# Designing a minibinder against a PIN family protein

A tryptophan on a β-strand marks this binding site, alongside a helix that presents a phenylalanine and two acidic side chains. The target is a putative PIN family toxin component from Opitutae, possibly a single domain of it. The binder is a 77-residue miniprotein that meets it with a four-stranded sheet.

Target sequence: MLIFDTNIWVSYSMIPNSRVATLVDELIEIESYAMSEMSFSELNDVMMRPKFNKYFSYEKRKSVLNKIAAKAKWFTPTETIHDCRDPKDNKFLELAAASRADFLITGDDDLLVLHPFRQTHILTLSAFAEQHLSK

Starting binder: MLTLEKAIKAIKEYDPEADIVVRDYEDQEGNERVVLVTFFSNGAFGIANFRKYKDGTLKLMTVLKYEGLREILKKAQ

Structure prediction before any mutation:
């Protein structure tokens, strides 16, 4: 069970032929990923920012969000977590607790410094690929 | 009594071009949950979460983002 932070999903969605997009495509084919109402709401808010209007239509962004939601394993966290310096990022730790995710993949130093969170390993996408993918 | 069929019908009656994603899952207490993610054609976005009972009825637990989704679902009851 994987968790990707919001920035990983945005990079995946906005740069379709990048290294990030290739790695995420490989991962979601072999592993499940978790979403909560709060994490998906944040993803939608970021993806729908006006600065992206120049690059992607509303319909295209909606289509990507629809596909992410449809393939996700959904959870409703019941614990309140306060461990992260940035309170907005506690939603990913709350999702990790509810989903019992094996990995939280993020580039955020405020989350990375908290590794390990219970049974959840917190690492960058590149570190995950190096350690767990055959290349 | 609200069912998934009635909930979807109410949303589609309001907006025939709405995109609806439905996912079932079990919470940590063993209760069945349903999440509805709705993308409205006007750009509005809403997430509804329900508790699902064995008789197929739904209890609305939360609505996020578009509160109009709450009103649509109340009318479907």
């Amino acid at each position: 069970m994987l968790i990707f932070d919001t920035n990983i999903w945005v990079s995946y969605s906005m740069i379709p032929n990048s290294r990030v997009a290739t790695l995420v495509d490989e991962l979601i084919e072999i592993e499940s990923y978790a979403m909560s109402e709060m994490s998906f709401s944040e993803l939608n808010d970021v993806m729908m920012r006006p600065k992206f209007n120049k690059y992607f239509s509303y319909e295209k962004r909606k289509s990507v969000l629809n596909k992410i939601a449809a393939k996700a394993k959904w959870f409703t966290p019941t614990e309140t977590i306060h461990d992260c310096r940035d309170p907005k990022d506690n939603k990913f730790l709350e999702l990790a607790a509810a989903s019992r995710a094996d990995f939280l993949i993020t580039g955020d130093d405020d989350l990375l410094v908290l590794h390990p969170f219970r049974q959840t390993h917190i690492l960058t996408l590149s570190a995950f690929a190096e350690q767990h993918l055959s290349k | 009594m609200l069912t998934l069929e009635k909930a979807i019908k109410a949303i589609k009656e309001y907006d025939p071009e709405a995109d609806i994603v439905v996912r079932d899952y079990e919470d940590q207490e063993g209760n069945e949950r349903v999440v509805l993610v709705t993308f409205f054609s006007n750009g509005a976005f809403g997430i509804a979460n329900f508790r699902k009972y064995k008789d197929g009825t739904l209890k609305l637990m939360t609505v996020l983002k578009y509160e109009g989704l709450r009103e649509i679902l109340k009318k479907a009851q």

All structures and effects on binding described here come from computation, not experiment. Swaps always refer to the binder, and each candidate is built on and compared with the current lead, initially the starting design.

## 1. R23A + V37R + L64I

This candidate underperforms badly in silico. In the lead, binder R23 hydrogen-bonds to the backbone of target A70 and A72, binder V37 rests on target F40 and W74, and binder L64 touches target E37. The variant has no reliable pose. Forcing a charge between aromatic rings may be costly, but the three effects cannot be separated.

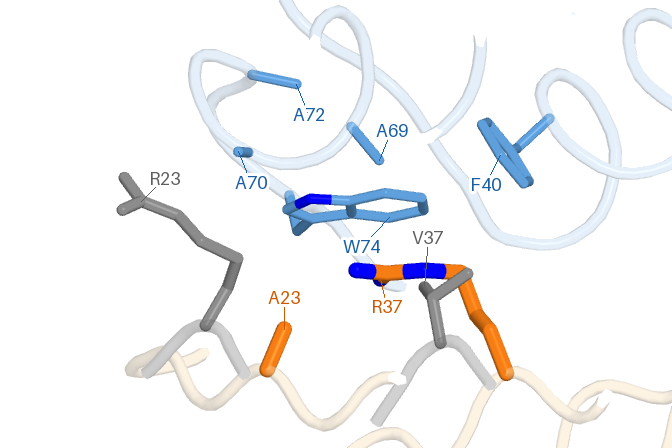
R23A and V37R near target F40, A70, A72 and W74, with old side chains gray, new ones orange and target residues blue. In every panel, a dashed line is a polar contact in that particular model; some don't hold up in repeat predictions, and the text doesn't count them.

## 2. R23K + F40S + I47P

Predicted binding is reduced. The lysine keeps the arginine's contacts, but the binder shifts. Its residue 40 trades a backbone hydrogen bond with target Y58 for one with K62, P47 loses target E37, and D19 loses its salt bridge to target K62. Proline fits strands poorly and may contribute, despite some new contacts elsewhere.

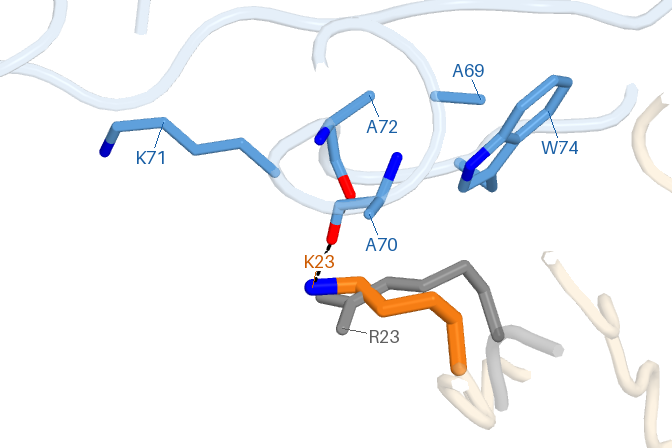
R23K beside target A70, A72 and W74.

## 3. V35L

Predicted affinity decreases sharply. Binder V35, on the second strand, lies against target W74, and with leucine the complex cannot be modelled with confidence. Valine's compact, β-branched shape suits strands and may fit this ring better.

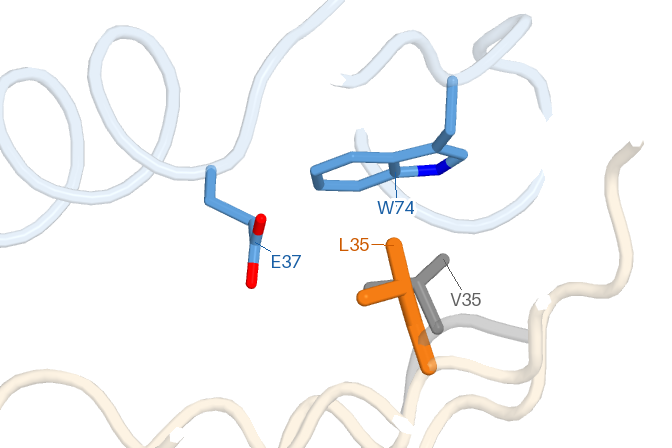
V35L with target E37 and W74.

## 4. Q28E

The calculation strongly disfavors this swap. Binder Q28 sits in a loop that grazes target T78, A97 and A98, and glutamate settles against A98. The contacts hardly explain the penalty, though replacing an amide with a charged group that cannot donate hydrogen bonds may matter.

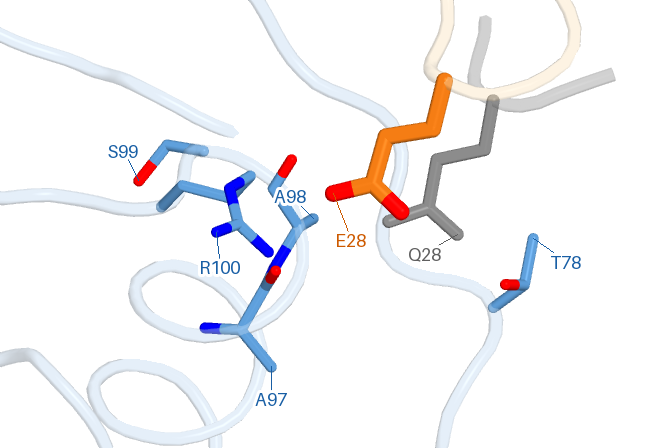
Q28E near target T78, A97 and A98.

## 5. R23Q

The candidate scores below the current lead. On the first strand, glutamine still touches target A70 and W74 and bonds to the A70 backbone, but the bond to A72 disappears. A longer, positively charged donor probably serves these backbone oxygens better.

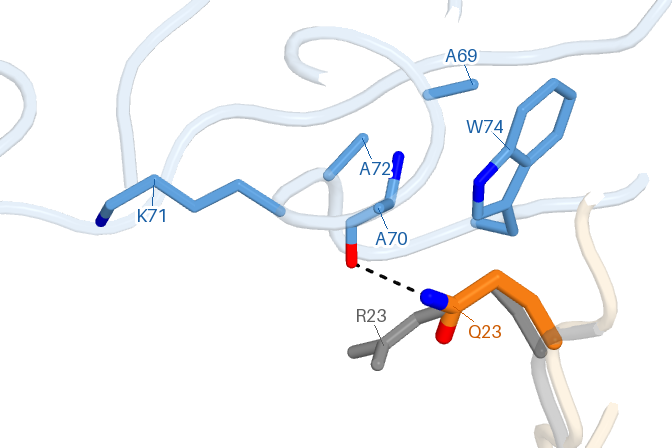
R23Q against target A70, A72 and W74.

## 6. D19E + R23L + Q28E

Predicted binding falls steeply, and no dependable pose emerges. Binder D19 forms a salt bridge with target K62, which glutamate could in principle keep. Leucine at 23, however, has no side-chain donor for the target backbone, and Q28E is already costly alone.

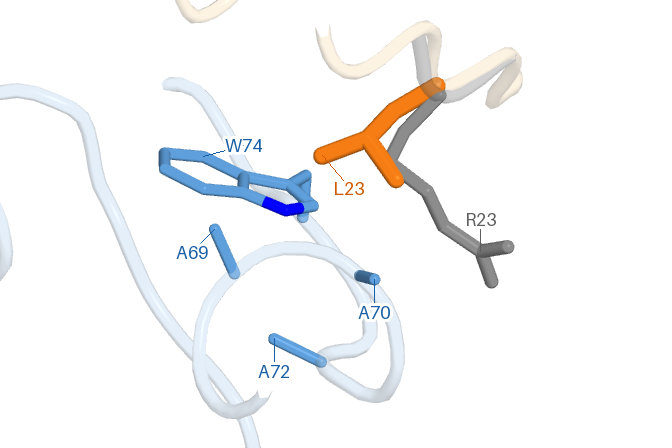
R23L, with the variant overlaid on the earlier pose, near target A70, A72 and W74.

## 7. R23A + Q28D + F45L

This combination scores far below the lead, with its placement uncertain. Alanine removes the hydrogen-bonding group at 23, aspartate puts an acid in the loop, and leucine replaces a third-strand ring that contacts target F40 and N44. Any of these could be responsible.

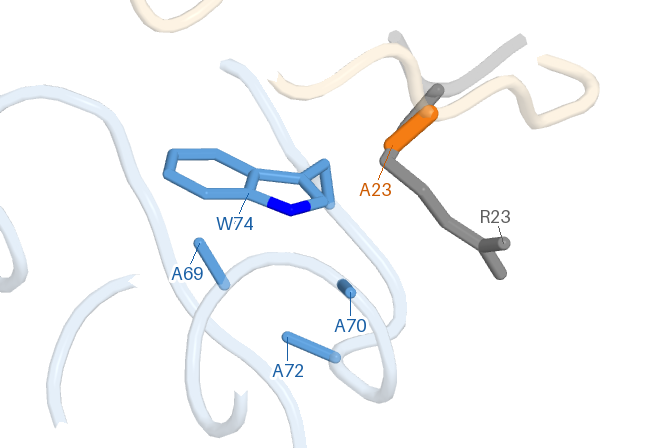
R23A beside target A70, A72 and W74.

## 8. F39G

A large decrease in predicted affinity follows. Binder F39, on the second strand, nestles among target F40, K62, L65 and N66. With glycine, no trustworthy pose remains, plausibly because it leaves that space empty and loosens the strand.

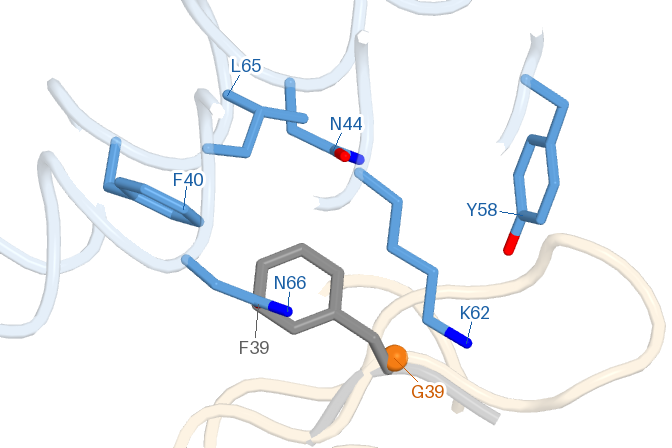
F39G among target F40, K62, L65 and N66.

## 9. I47K + N49I + K65V

The candidate is heavily disfavored and cannot be placed reliably. In the lead, binder I47 covers target E37 and F40, binder N49 hydrogen-bonds to E37, and binder K65 pairs with target D45. The swaps put a charge at a largely nonpolar contact and remove two polar partners, with no way to apportion the loss.

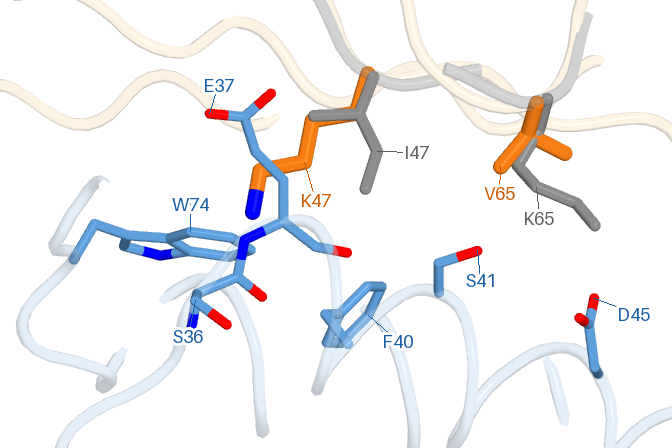
I47K and K65V, with the variant superimposed on the earlier pose, near target E37, F40 and D45.

## 10. F45H

Predicted binding is greatly reduced. Binder F45 lies against target F40 and N44, whereas the histidine variant yields no convincing complex. A smaller, more polar ring is probably a poor partner for the target's phenylalanine.

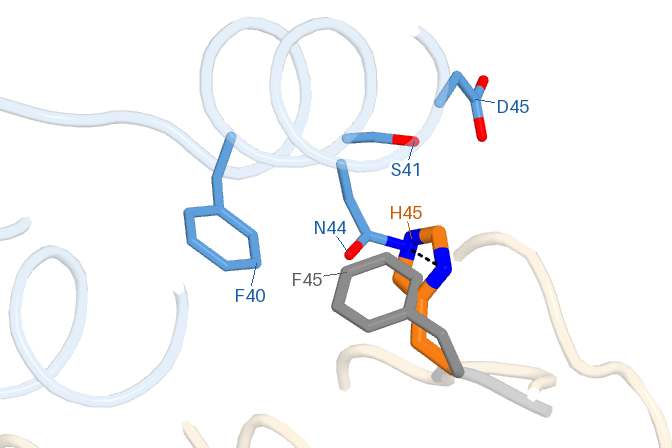
F45H next to target F40 and N44.

## 11. L64Y

Tyrosine underperforms by a wide margin in silico. Like leucine, it touches target E37 from the fourth strand, but binder T62 loses its hydrogen bond to that glutamate and binder N49 no longer packs against it. The ring may crowd these neighbors, and a new bond from binder Q28 to the target A97 backbone does not compensate.

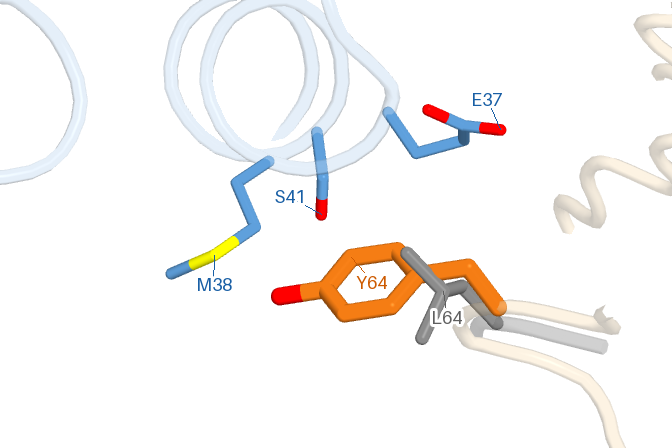
L64Y near target E37, M38 and S41.

## 12. R23K

Predicted affinity increases, and this candidate becomes the current lead. Lysine, like arginine, bonds to the backbone of target A70 and A72 and lies against A70 and W74. The unchanged contacts leave the gain unexplained, though a slimmer tip may fit more easily. The decline in candidate 2 now looks attributable to the accompanying swaps.

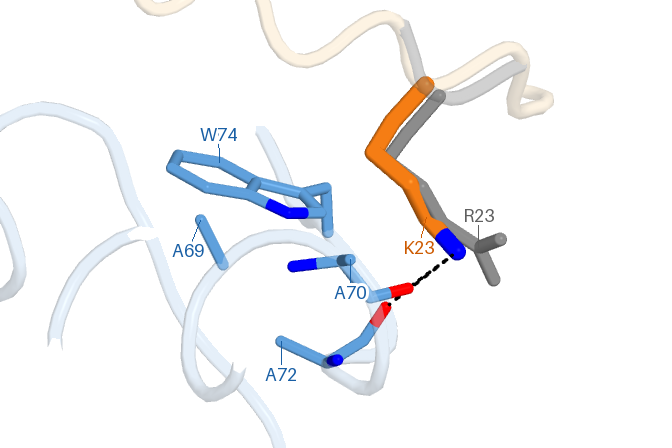
R23K alongside target A70, A72 and W74.

## 13. Q28E + F40Y + F45Q

The calculation places this candidate far below the lead, without a credible pose. In the lead, binder Q28 touches target A98, binder F40 bonds through its backbone to target Y58, and binder F45 contacts target F40. The acid at 28 and polar residue at 45 echo earlier losses, so little can be said about F40Y.

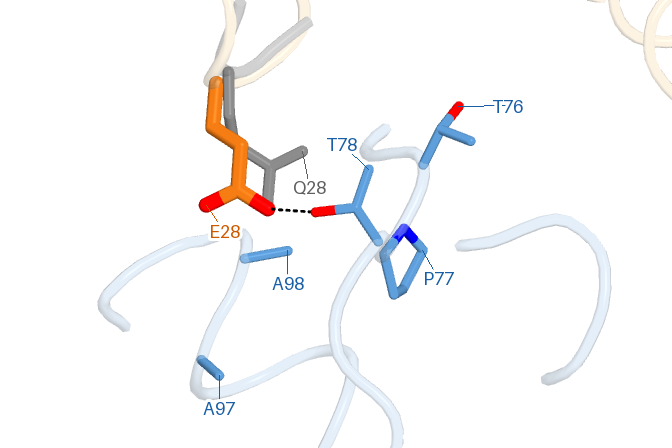
Q28E near target T78, A97 and A98.

## 14. K65N

Predicted binding drops substantially. Binder K65 reaches from a loop to form a salt bridge with target D45, and asparagine offers only a neutral hydrogen bond. The charge pairing itself appears to matter.

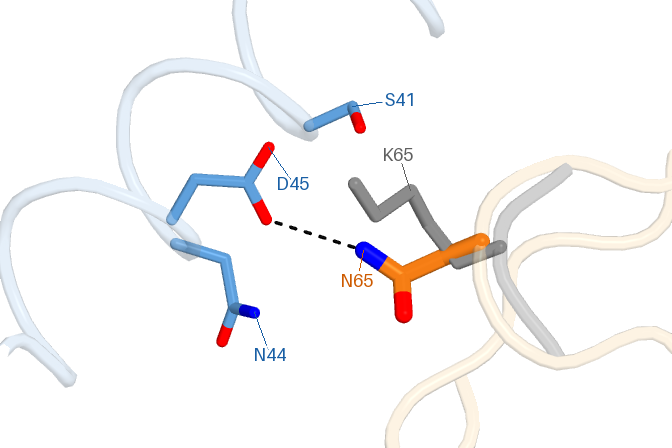
K65N with target S41, N44 and D45.

## 15. L64R

The candidate outperforms the lead in silico and replaces it. Arginine keeps leucine's packing against target E37 and adds a salt bridge, while binder K65 gains contact with target S41. Unlike the tyrosine tried here, a flexible, positive side chain complements the acid, which probably explains the gain.

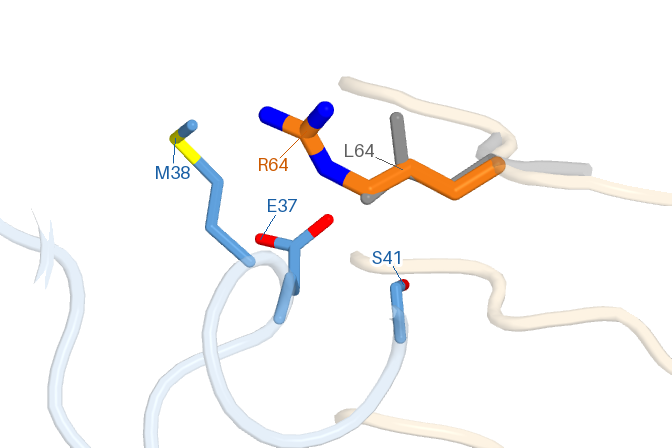
L64R beside target E37, M38 and S41.

## 16. K23R + D24Y + T62S

This set is strongly disfavored by the calculation. The restored arginine bonds to the backbone of target A70 but misses A72. Binder residue 24 has no lasting target contact before or after, and serine keeps threonine's bond to target E37. Undoing R23K probably contributes, but the contacts do not account for so large a loss.

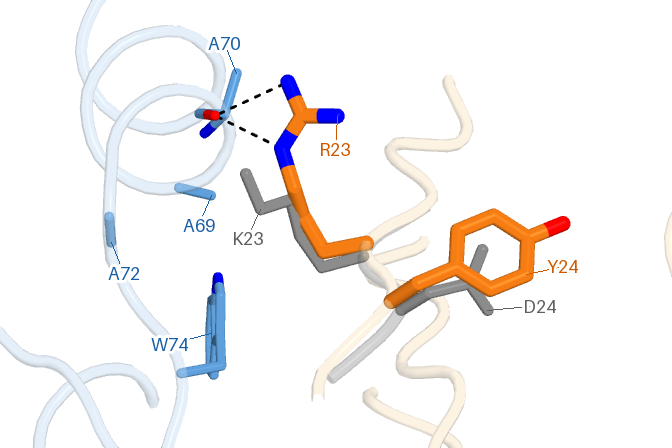
K23R and D24Y, with target A70, A72 and W74.

## 17. V35L

On the current lead, this swap again decreases predicted affinity, though less severely. Leucine keeps valine's contact with target W74 and also reaches target E37. Extra contact is not necessarily useful, and the added bulk may intrude on the glutamate's polar surroundings.

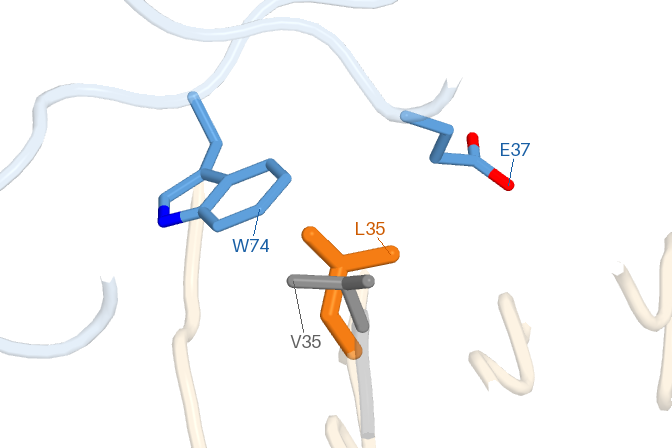
V35L against target E37 and W74.

## 18. D19E + F39W + G43R

Predicted binding is improved, and all three swaps are carried forward. Binder W39 keeps phenylalanine's contacts with target F40, K62, L65 and N66, and its larger ring adds a hydrogen bond to target N44. Binder R43, on the third strand, rests on target Y58, which glycine only brushed.

Binder E19 preserves the salt bridge to target K62 but comes close to the like-charged target E59, and binder F40 loses its backbone bond to Y58. The new contacts plausibly outweigh these costs, though no single swap can be credited.

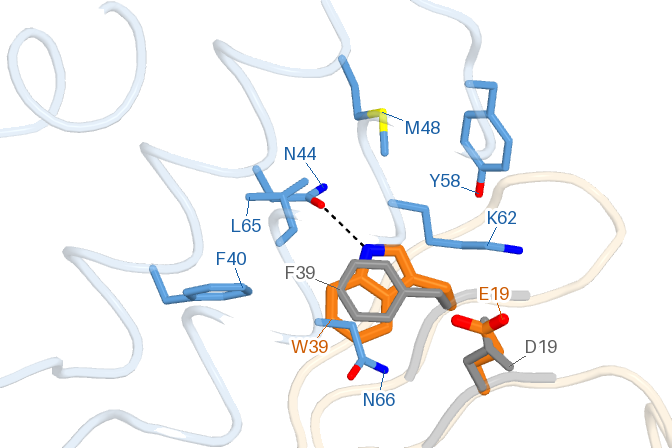
F39W and D19E with target F40, N44, Y58, K62 and L65.

## 19. F40Q

The candidate scores far below the current lead. Binder F40 only skims target Y58, and glutamine makes no lasting target contact. Yet the pose shifts: binder K23 and Q28 lose their backbone partners, target A72 and A97, and binder K65 leaves target S41. The phenylalanine may support the binder's own fold and so position its sheet.

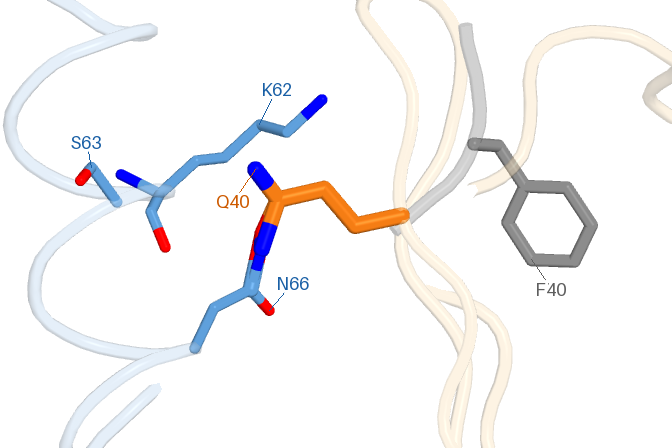
F40Q, with the old binder overlaid on the new pose, near target K62, S63 and N66.

## What this target wants from a binder

The best design is candidate 18, carrying D19E + R23K + F39W + G43R + L64R. It scores far above the starting design, and its interface is predicted with confidence.

Final binder: MLTLEKAIKAIKEYDPEAEIVVKDYEDQEGNERVVLVTWFSNRAFGIANFRKYKDGTLKLMTVRKYEGLREILKKAQ

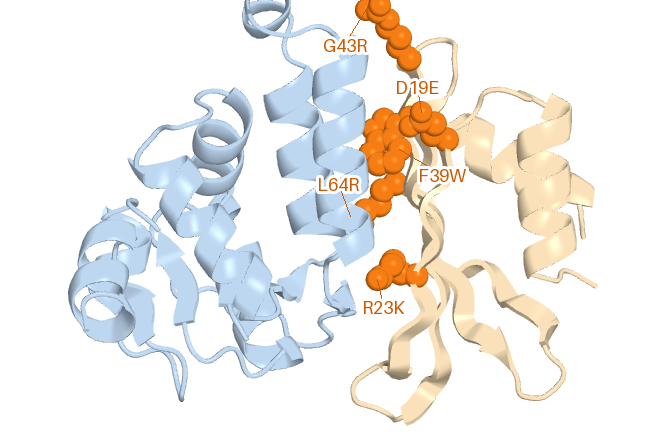
The whole final complex, with the target pale blue, the binder pale orange and side chains that differ from the start as orange spheres.

The predictions favor a nonpolar center around target F40 and W74. Binder position 39 suits a large aromatic residue, 45 phenylalanine, and 35 valine over leucine. Binder V21, Y25, V37 and I47 complete this surface, although none is tested alone.

Around that center, they favor well-placed charges and hydrogen-bond donors on the binder: K23 for the backbone of target A70 and A72, R64 for target E37 alongside binder N49 and T62, and K65 for target D45. Binder Q28 ends up bonding to target T78 and the backbone of A97 and A98, which may explain why an acid fares poorly there. An acid at binder 19 pairs with target K62, and binder R43 covers target Y58, but their individual value is unresolved.

The calculations argue against glycine at binder position 39, polar replacements at 40 or 45, an acid at 28, tyrosine at 64, and losing the positive charge at 23 or 65. Even a residue with little direct target contact, such as binder F40, can be costly to change.